The binder covers a mostly helical patch of A-factor-binding protein from Streptomyces, where a tyrosine and a phenylalanine lie side by side among small, polar and charged residues.

The target sequence: MATQQRALRTRRRVIEAAAAVFDEHGYASASITDILRAAGVTKGALYFHFDSKEALARSVMAEQRRSVMLTNTGLHAQTVIDITHGVARSFATNTLLRAGVRLTVEQGVLGESDPGMYHWWTELCRSQLMLAKDHGELRPGASPEDLAYMIIGSFTGVQLLSAVACDRADLVERLTTWWRVALPGMVQESVLPRLRPHGSADVIAMVNGTSASHCCGDALC

The starting design, a 65-residue minibinder: DDDDDELEEDLDEEFDDEDLEEGLEYVKDLMEEAKDDPEIQKKARRMQRVLMRIWRRRQRRRRRR

The two are predicted to dock like this:
């Protein structure tokens, strides 16, 4: 019982340290030595949990799933908007997410390509769009599969450009503009005025709640 | 067994004697504390087996000098 928790804590420390190193240096330039130093663990402990740098990188990539923010505002189309805004608004304070996204984009350095995280994000969006369709939110003939692919592809492109151009300073604004342009072609006219392209109050509160524990009360001044 | 040989080669290259001793101590502690966790036991025994093979080979080389 205690050792199971100890093993999980050690594994977690290694993943978090690896995320910081991958976020800063990228996969190719990251070293196991840098990760050991950042985690404060022995080689034996690291290699007990991860067979290789690649295995560790794939585990960091998979941690993206823990960053998902699912809202329930009464509209499933809003849940999809909020998934994208949860990610976009979390980049500044969530090192695991930054590292995971960077590794997902940079997969060419990991030996063999693994579309698994893109597939996972696309399926998450597709499943919510299926619910939106079932509840009459989407335009007639809308394909949840095609829309999910377009949303994920567009988000990937927008965040890459924002990262390169201005360290993602304009990402939320660019994403909001993208939703304003895209939503009229996706949803029923009656649904459109009920949606918030900049994210619901709920997702914004979830993002703020996740980072509030790292604040020294600055928001209260 | 073939997976163990690959892991042994990798760890032999990466671990010095201090790393071996620390690694053996880590897995010994885990096995003692996690008697009720068969997945930790299986993984720890594999790591112990690999590290012990490296350690024994290095001890044999020292004695032949």
């Amino acid at each position: 019982m205690a050792t199971q928790q100890r093993a999980l804590r050690t594994r977690r420390r290694v993943i978090e340290a690896a995320a910081a190193v991958f976020d800063e240096h990228g996969y190719a330039s990251a070293s196991i030595t840098d990760i050991l130093r950042a985690a404060g663990v022995t080689k034996g402990a690291l290699y007990f949990h991860f067979d290789s740098k690649e295995a560790l990188a794939r585990s960091v990539m998979a941690e993206q799933r823990r960053s998902v923010m699912l809202t329930n505002t009464g509209l499933h189309a809003q849940t999809v908007i909020d998934i994208t805004h949860g990610v976009a608004r979390s980049f500044a304070t969530n090192t695991l997410l930054r590292a995971g996204v960077r590794l997902t984009v940079e997969q060419g350095v990991l030996g063999e390509s693994d579309p698994g995280m893109y597939h996972w994000w696309t399926e998450l969006c597709r499943s919510q769009l299926m619910l939106a369709k079932d509840h009459g939110e989407l335009r007639p003939g809308a394909s949840p599969e095609d829309l999910a692919y377009m949303i994920i592809g567009s988000f990937t492109g927008v965040q890459l450009l924002s990262a390169v151009a201005c360290d993602r300073a304009d990402l939320v604004e660019r994403l909001t503009t993208w939703w304003r342009v895209a939503l009229p072609g996706m949803v029923q006219e009656s649904v459109l005025p009920r949606l918030r392209p900049h994210g619901s109050a709920d997702v914004i509160a979830m993002v703020n709640g996740t980072s509030a524990s790292h604040c020294c009360g600055d928001a209260l001044c | 067994d073939d997976d163990d040989d690959e892991l042994e080669e990798d760890l032999d290259e990466e671990f010095d004697d201090e790393d071996l001793e620390e690694g053996l101590e880590y897995v010994k502690d885990l096995m003692e504390e996690a008697k009720d966790d068969p997945e930790i036991q299986k993984k720890a025994r594999r790591m112990q087996r690999v590290l012990m093979r490296i350690w024994r080979r290095r001890q044999r080389r020292r004695r032949r000098r």

All the structures and binding outcomes here come from computation, and none has been measured. Each round mutates the parent sequence, the best binder so far. Mutated residues belong to the binder, and the residues they touch belong to the target.

## Round 1: position 7

Is tyrosine in place of Leu7 beneficial, detrimental or neutral? Beneficial, by prediction. This first-helix leucine has no lasting contact, whereas tyrosine reaches target Asp51 and hydrogen-bonds to the backbone of Tyr47. The extra reach may explain the gain, along with new hydrogen bonds from binder Glu22. Tyr7 joins the parent sequence.

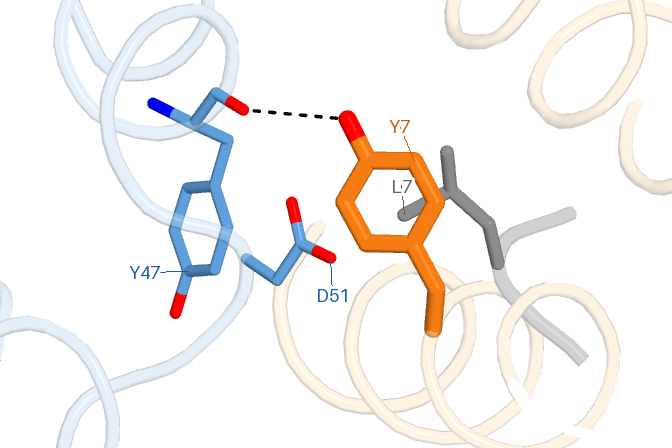
Tyrosine (orange) in place of Leu7 (gray), with target Tyr47 and Asp51 (blue). The close-ups each come from a single predicted structure, whose polar contacts are dashed; some don't hold up in repeat predictions, and the text doesn't count them.

## Round 2: positions 7 and 14

Would phenylalanine in place of Tyr7, with methionine in place of Glu14, bind better or worse? Neither; predicted binding is about the same. Phenylalanine loses the hydrogen bond but still meets Asp51. Methionine keeps the contact with Tyr47 and the bond to target Lys43, which uses the binder's backbone. The parent sequence stays.

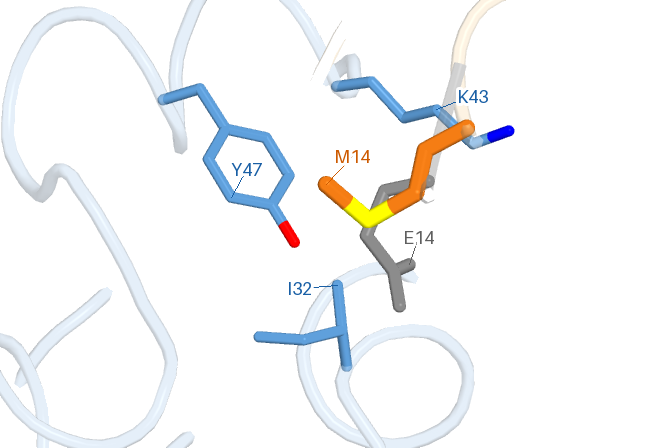
Methionine in place of Glu14, with target Ile32, Lys43 and Tyr47.

## Round 3: position 19

Would tryptophan in place of Asp19 hurt the binder's grip? Yes, predicted binding weakens greatly. The second-helix aspartate forms a salt bridge with target Lys43, which a bulky neutral ring cannot replace. The variant cannot be placed reliably on the target, so that explanation remains an inference.

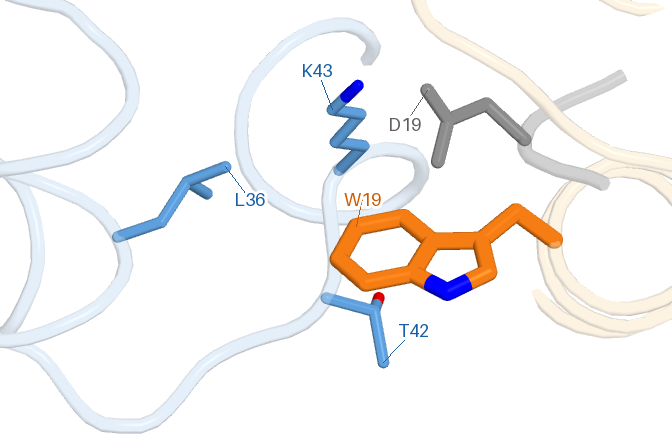
Tryptophan in place of Asp19, with target Leu36, Thr42 and Lys43.

## Round 4: positions 7 and 40

Is leucine in place of Tyr7, with threonine in place of Ile40, harmful or helpful? Harmful, as modelled. Leucine gives up the bond to Tyr47 and only grazes Asp51. In the third helix, isoleucine rests against Gln4, while threonine merely brushes Phe48. Either loss of packing could matter.

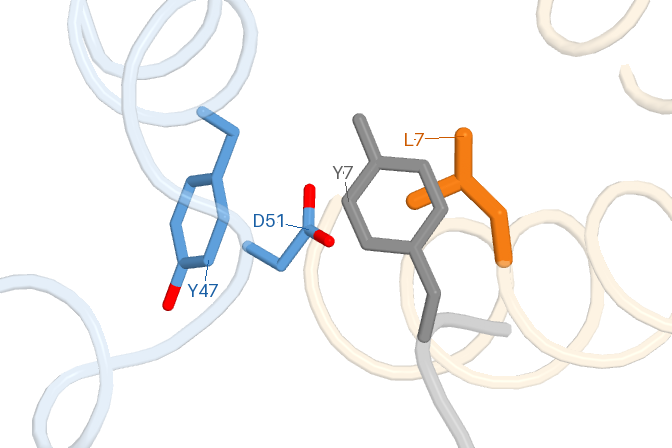
Leucine in place of Tyr7, with target Tyr47 and Asp51.

## Round 5: positions 11 and 19

How should we class phenylalanine in place of Leu11, with asparagine in place of Asp19? As detrimental, the prediction says. Phenylalanine still meets Tyr47 and asparagine still meets target Lys43, but the salt bridge disappears. Lost charge is a plausible cause, though binder Tyr7 also loses its contacts.

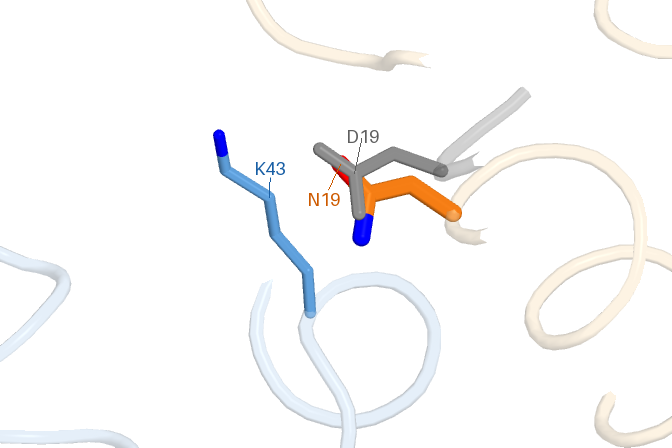
Asparagine in place of Asp19, with target Lys43.

## Round 6: positions 22 and 33

Would proline in place of Glu22, with aspartate in place of Glu33, bind better or worse? Worse than the parent sequence, by prediction. Aspartate preserves the salt bridge to Arg6 and adds contact with Thr3. Suspicion falls more on proline, which loses the hydrogen bonds to Thr42 and the Gly44 backbone and may strain the second helix.

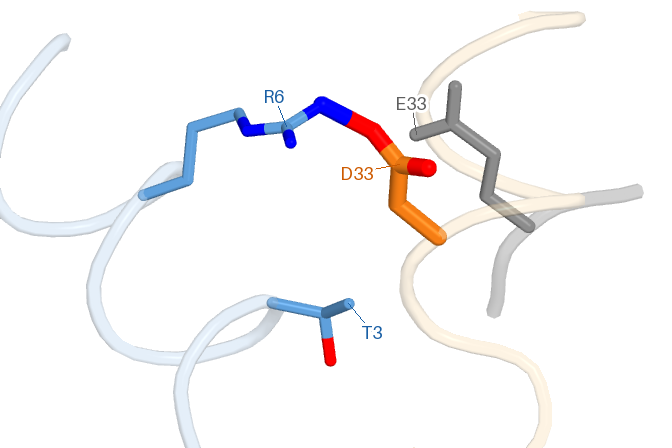
Aspartate in place of Glu33, with target Thr3 and Arg6.

## Round 7: positions 22 and 43

Would aspartate in place of Glu22, with glutamate in place of the binder's own Lys43, loosen the grip? Yes, computed binding weakens. Aspartate, one carbon shorter, seems unable to reach Thr42 and Gly44. The new glutamate still touches Phe48, but nearby binder Arg46 loses its salt bridge to Asp51, so both mutations may contribute.

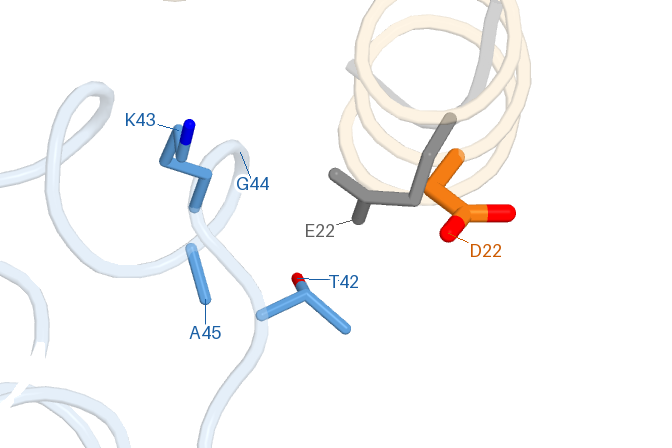
Aspartate in place of Glu22, with target Thr42 and Gly44.

## Round 8: positions 35 and 47

Is proline in place of Lys35, with leucine in place of Met47, harmful or helpful? Helpful, in the prediction. Loop position 35 makes no lasting contact before or after, and leucine keeps methionine's packing against Tyr47 and Phe48 while losing Gly44. Proline may stiffen the loop, and binder Ile40 now meets Phe48, but neither mutation can claim the credit alone. Both enter the parent sequence.

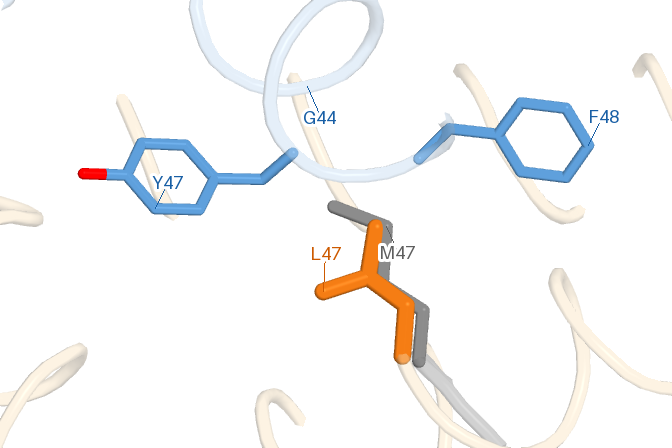
Leucine in place of Met47, with target Gly44, Tyr47 and Phe48.

## Round 9: positions 19 and 33

Is threonine in place of Asp19, with glutamine in place of Glu33, beneficial, detrimental or neutral? Severely detrimental, as computed. Threonine still touches target Lys43 and glutamine hydrogen-bonds to Arg6, yet both salt bridges are gone. Neutral polar groups appear to be poor substitutes for acids at one or both sites.

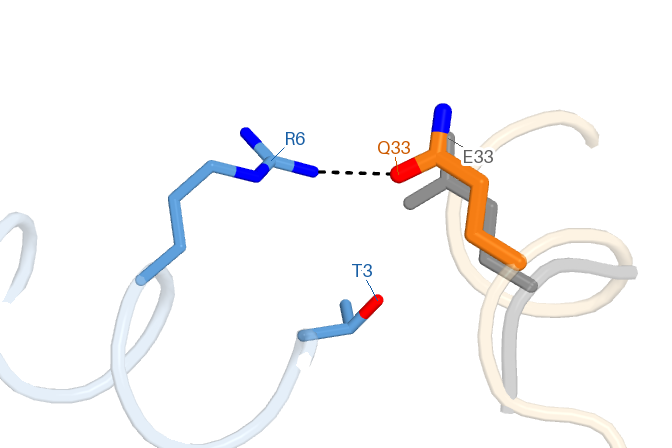
Glutamine in place of Glu33, with target Thr3 and Arg6.

## Round 10: positions 22 and 26

Would histidine in place of Glu22, with leucine in place of Tyr26, bind better or worse? Worse, according to the prediction. Histidine abandons Thr42 and Gly44. One helical turn along, leucine covers Gly44 and Ala45 but misses Phe48, which the tyrosine ring reaches. Lost hydrogen bonds and lost aromatic packing may both count.

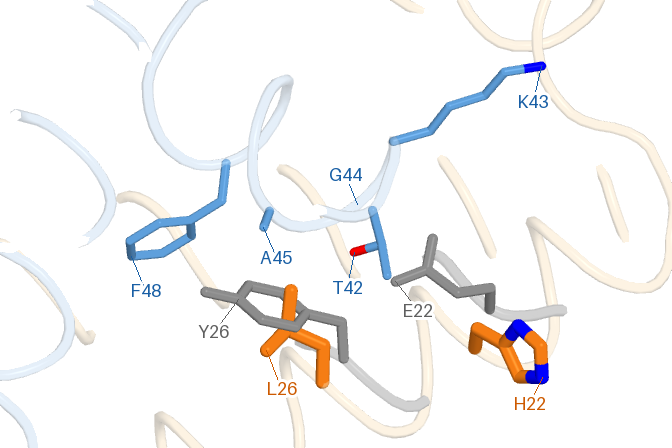
Histidine in place of Glu22 and leucine in place of Tyr26, with target Thr42, Gly44, Ala45 and Phe48.

## Round 11: positions 11 and 22

Would glutamate in place of Leu11, with glutamine in place of Glu22, hurt the grip? Yes, modelled binding falls sharply. No trustworthy arrangement of the complex emerges, so we can reason only from the old contacts. A charge replaces the greasy side chain against Tyr47, while the partner of Thr42 and Gly44 loses its charge.

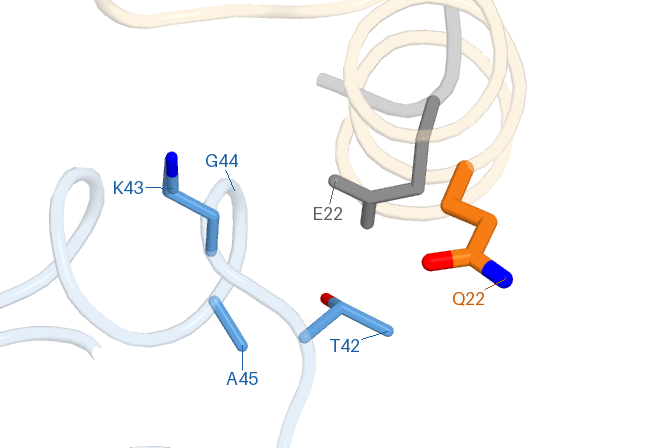
Glutamine in place of Glu22, with target Thr42 and Gly44.

## Round 12: positions 22 and 30

Does aspartate in place of Glu22, with phenylalanine in place of Leu30, harm or help the complex? It does great harm, by prediction. Aspartate again makes no lasting contact. Phenylalanine keeps leucine's partner Phe48 and adds Thr3, Arg6 and Ala7, but binder Glu14 loses its packing. Perhaps the larger ring shifts how the binder sits.

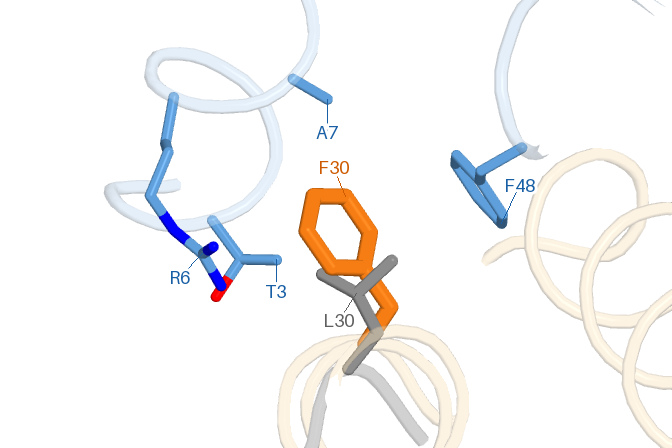
Phenylalanine in place of Leu30, with target Thr3, Arg6, Ala7 and Phe48.

## Round 13: positions 34 and 43

What verdict fits glycine in place of Ala34, with glutamate in place of binder Lys43? Strongly detrimental, as modelled. Glycine trades packing against Thr3 for a backbone hydrogen bond, glutamate still touches Phe48, and binder Glu22 loses its hydrogen bonds. A floppier loop or the reversed charge could be responsible.

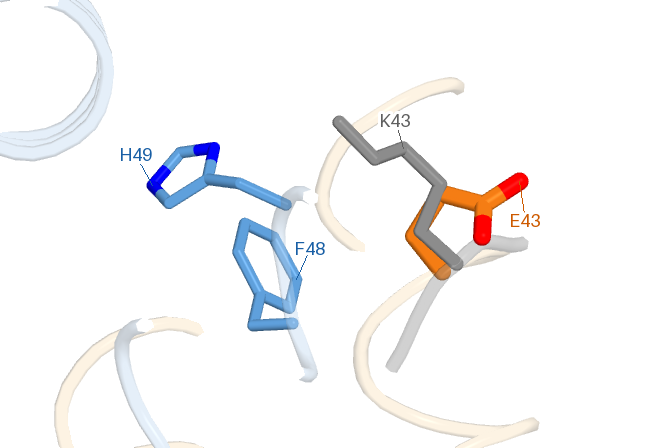
Glutamate in place of binder Lys43, with target Phe48 and His49.

## Round 14: positions 10 and 29

Would glutamate in place of Asp10, with asparagine in place of Asp29, bind better or worse? Better, the computation says. Asp10 has no lasting contact, but the longer glutamate hydrogen-bonds to Tyr47 and lies against it and Ser52. Position 29 holds no steady contact either way, making glutamate the likelier, though unproven, cause. Both join the parent sequence.

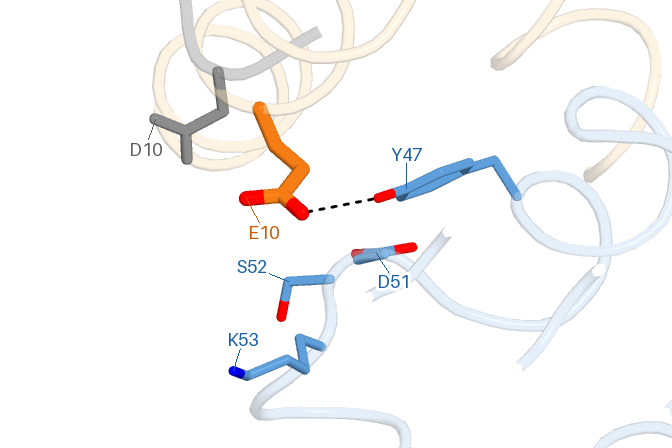
Glutamate in place of Asp10, with target Tyr47 and Ser52.

## Round 15: positions 10 and 14

Would aspartate in place of Glu10, with tyrosine in place of Glu14, weaken the hold? Yes, binding is expected to suffer. Aspartate loses Tyr47 and scarcely reaches Ser52. Tyrosine keeps the backbone bond to target Lys43 but forfeits the salt bridge and the packing against Ile32 and Tyr47. Reach and charge may both matter along this first helix.

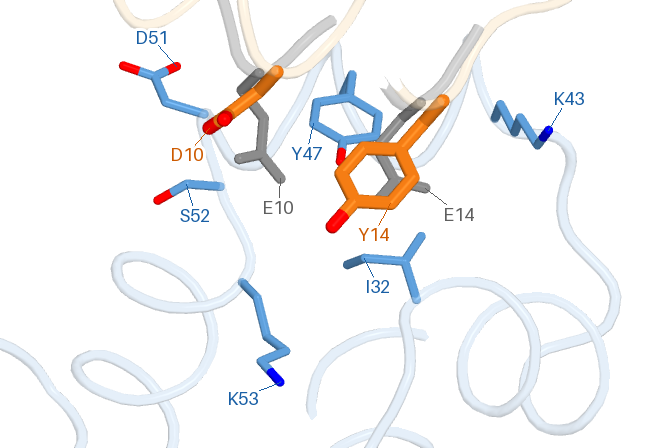
Aspartate in place of Glu10 and tyrosine in place of Glu14, with target Ile32, Lys43, Tyr47 and Ser52.

## Round 16: position 26

Is phenylalanine in place of Tyr26 harmful or helpful? Neither; the prediction is roughly neutral. Both rings cover Gly44, Ala45 and Phe48, which suggests that the ring does the work and the hydroxyl is dispensable. The parent sequence keeps tyrosine.

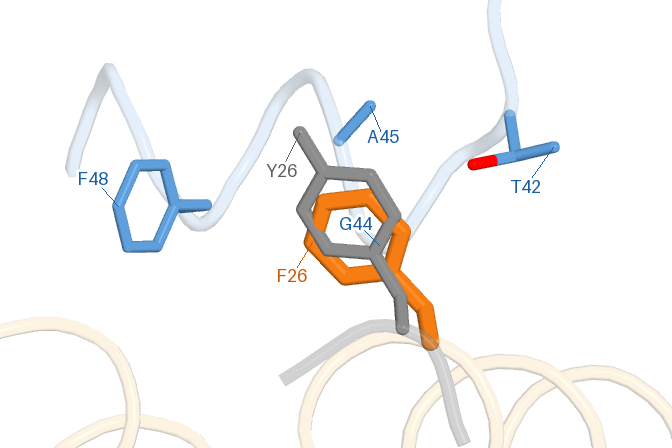
Phenylalanine in place of Tyr26, with target Gly44, Ala45 and Phe48.

## Round 17: positions 11 and 22

Is tyrosine in place of Leu11, with glutamine in place of Glu22, beneficial, detrimental or neutral? Detrimental, as computed. Tyrosine keeps Tyr47 and adds a hydrogen bond to the Asp51 backbone. However, glutamine lets go of Thr42 and binder Tyr7 loses its bond to Tyr47, apparently outweighing the gains.

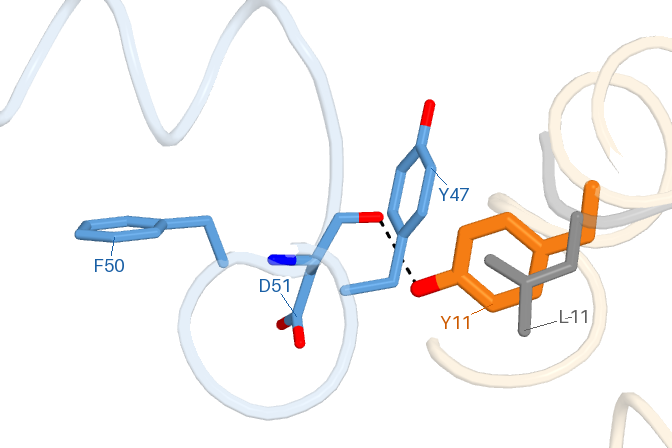
Tyrosine in place of Leu11, with target Tyr47, Phe50 and Asp51.

## What the target wants

The best design is that of round 14, predicted to bind far better than the start. It carries Tyr7, Glu10, Asn29, Pro35 and Leu47: DDDDDEYEEELDEEFDDEDLEEGLEYVKNLMEEAPDDPEIQKKARRLQRVLMRIWRRRQRRRRRR

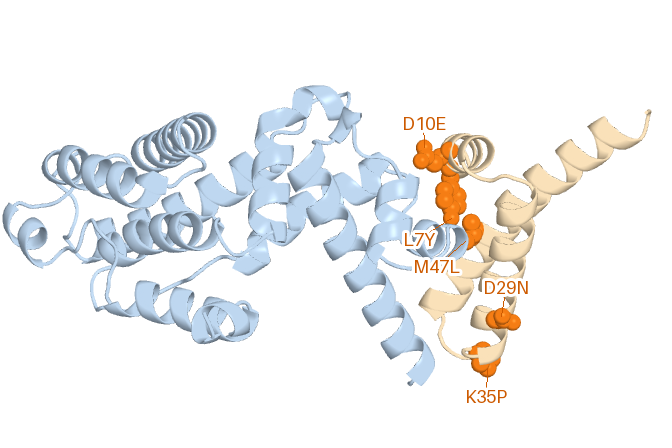
The final complex, with the target pale blue, the binder pale orange and the mutated side chains as orange spheres.

The predictions favor a binder that surrounds the target's two aromatic rings. Around target Tyr47, they favor an aromatic residue at binder position 7, the reach of glutamate at 10 and leucine at 11. Against target Phe48, they favor a ring at 26, supported by the nonpolar Leu30, Ile40 and Leu47.

Beside this core, they favor acids: binder Glu14 and Asp19 for target Lys43, Glu33 for target Arg6, and Glu22 for target Thr42. Position 14 has some latitude, since a variant with methionine there holds level.

The predictions argue against replacing Asp19 or Glu22, as every variant that does so fares worse. Charge or bulk at binder position 11, bulk at 30, glycine at 34 and an acid at 43 also look best avoided, though each is seen only alongside another mutation.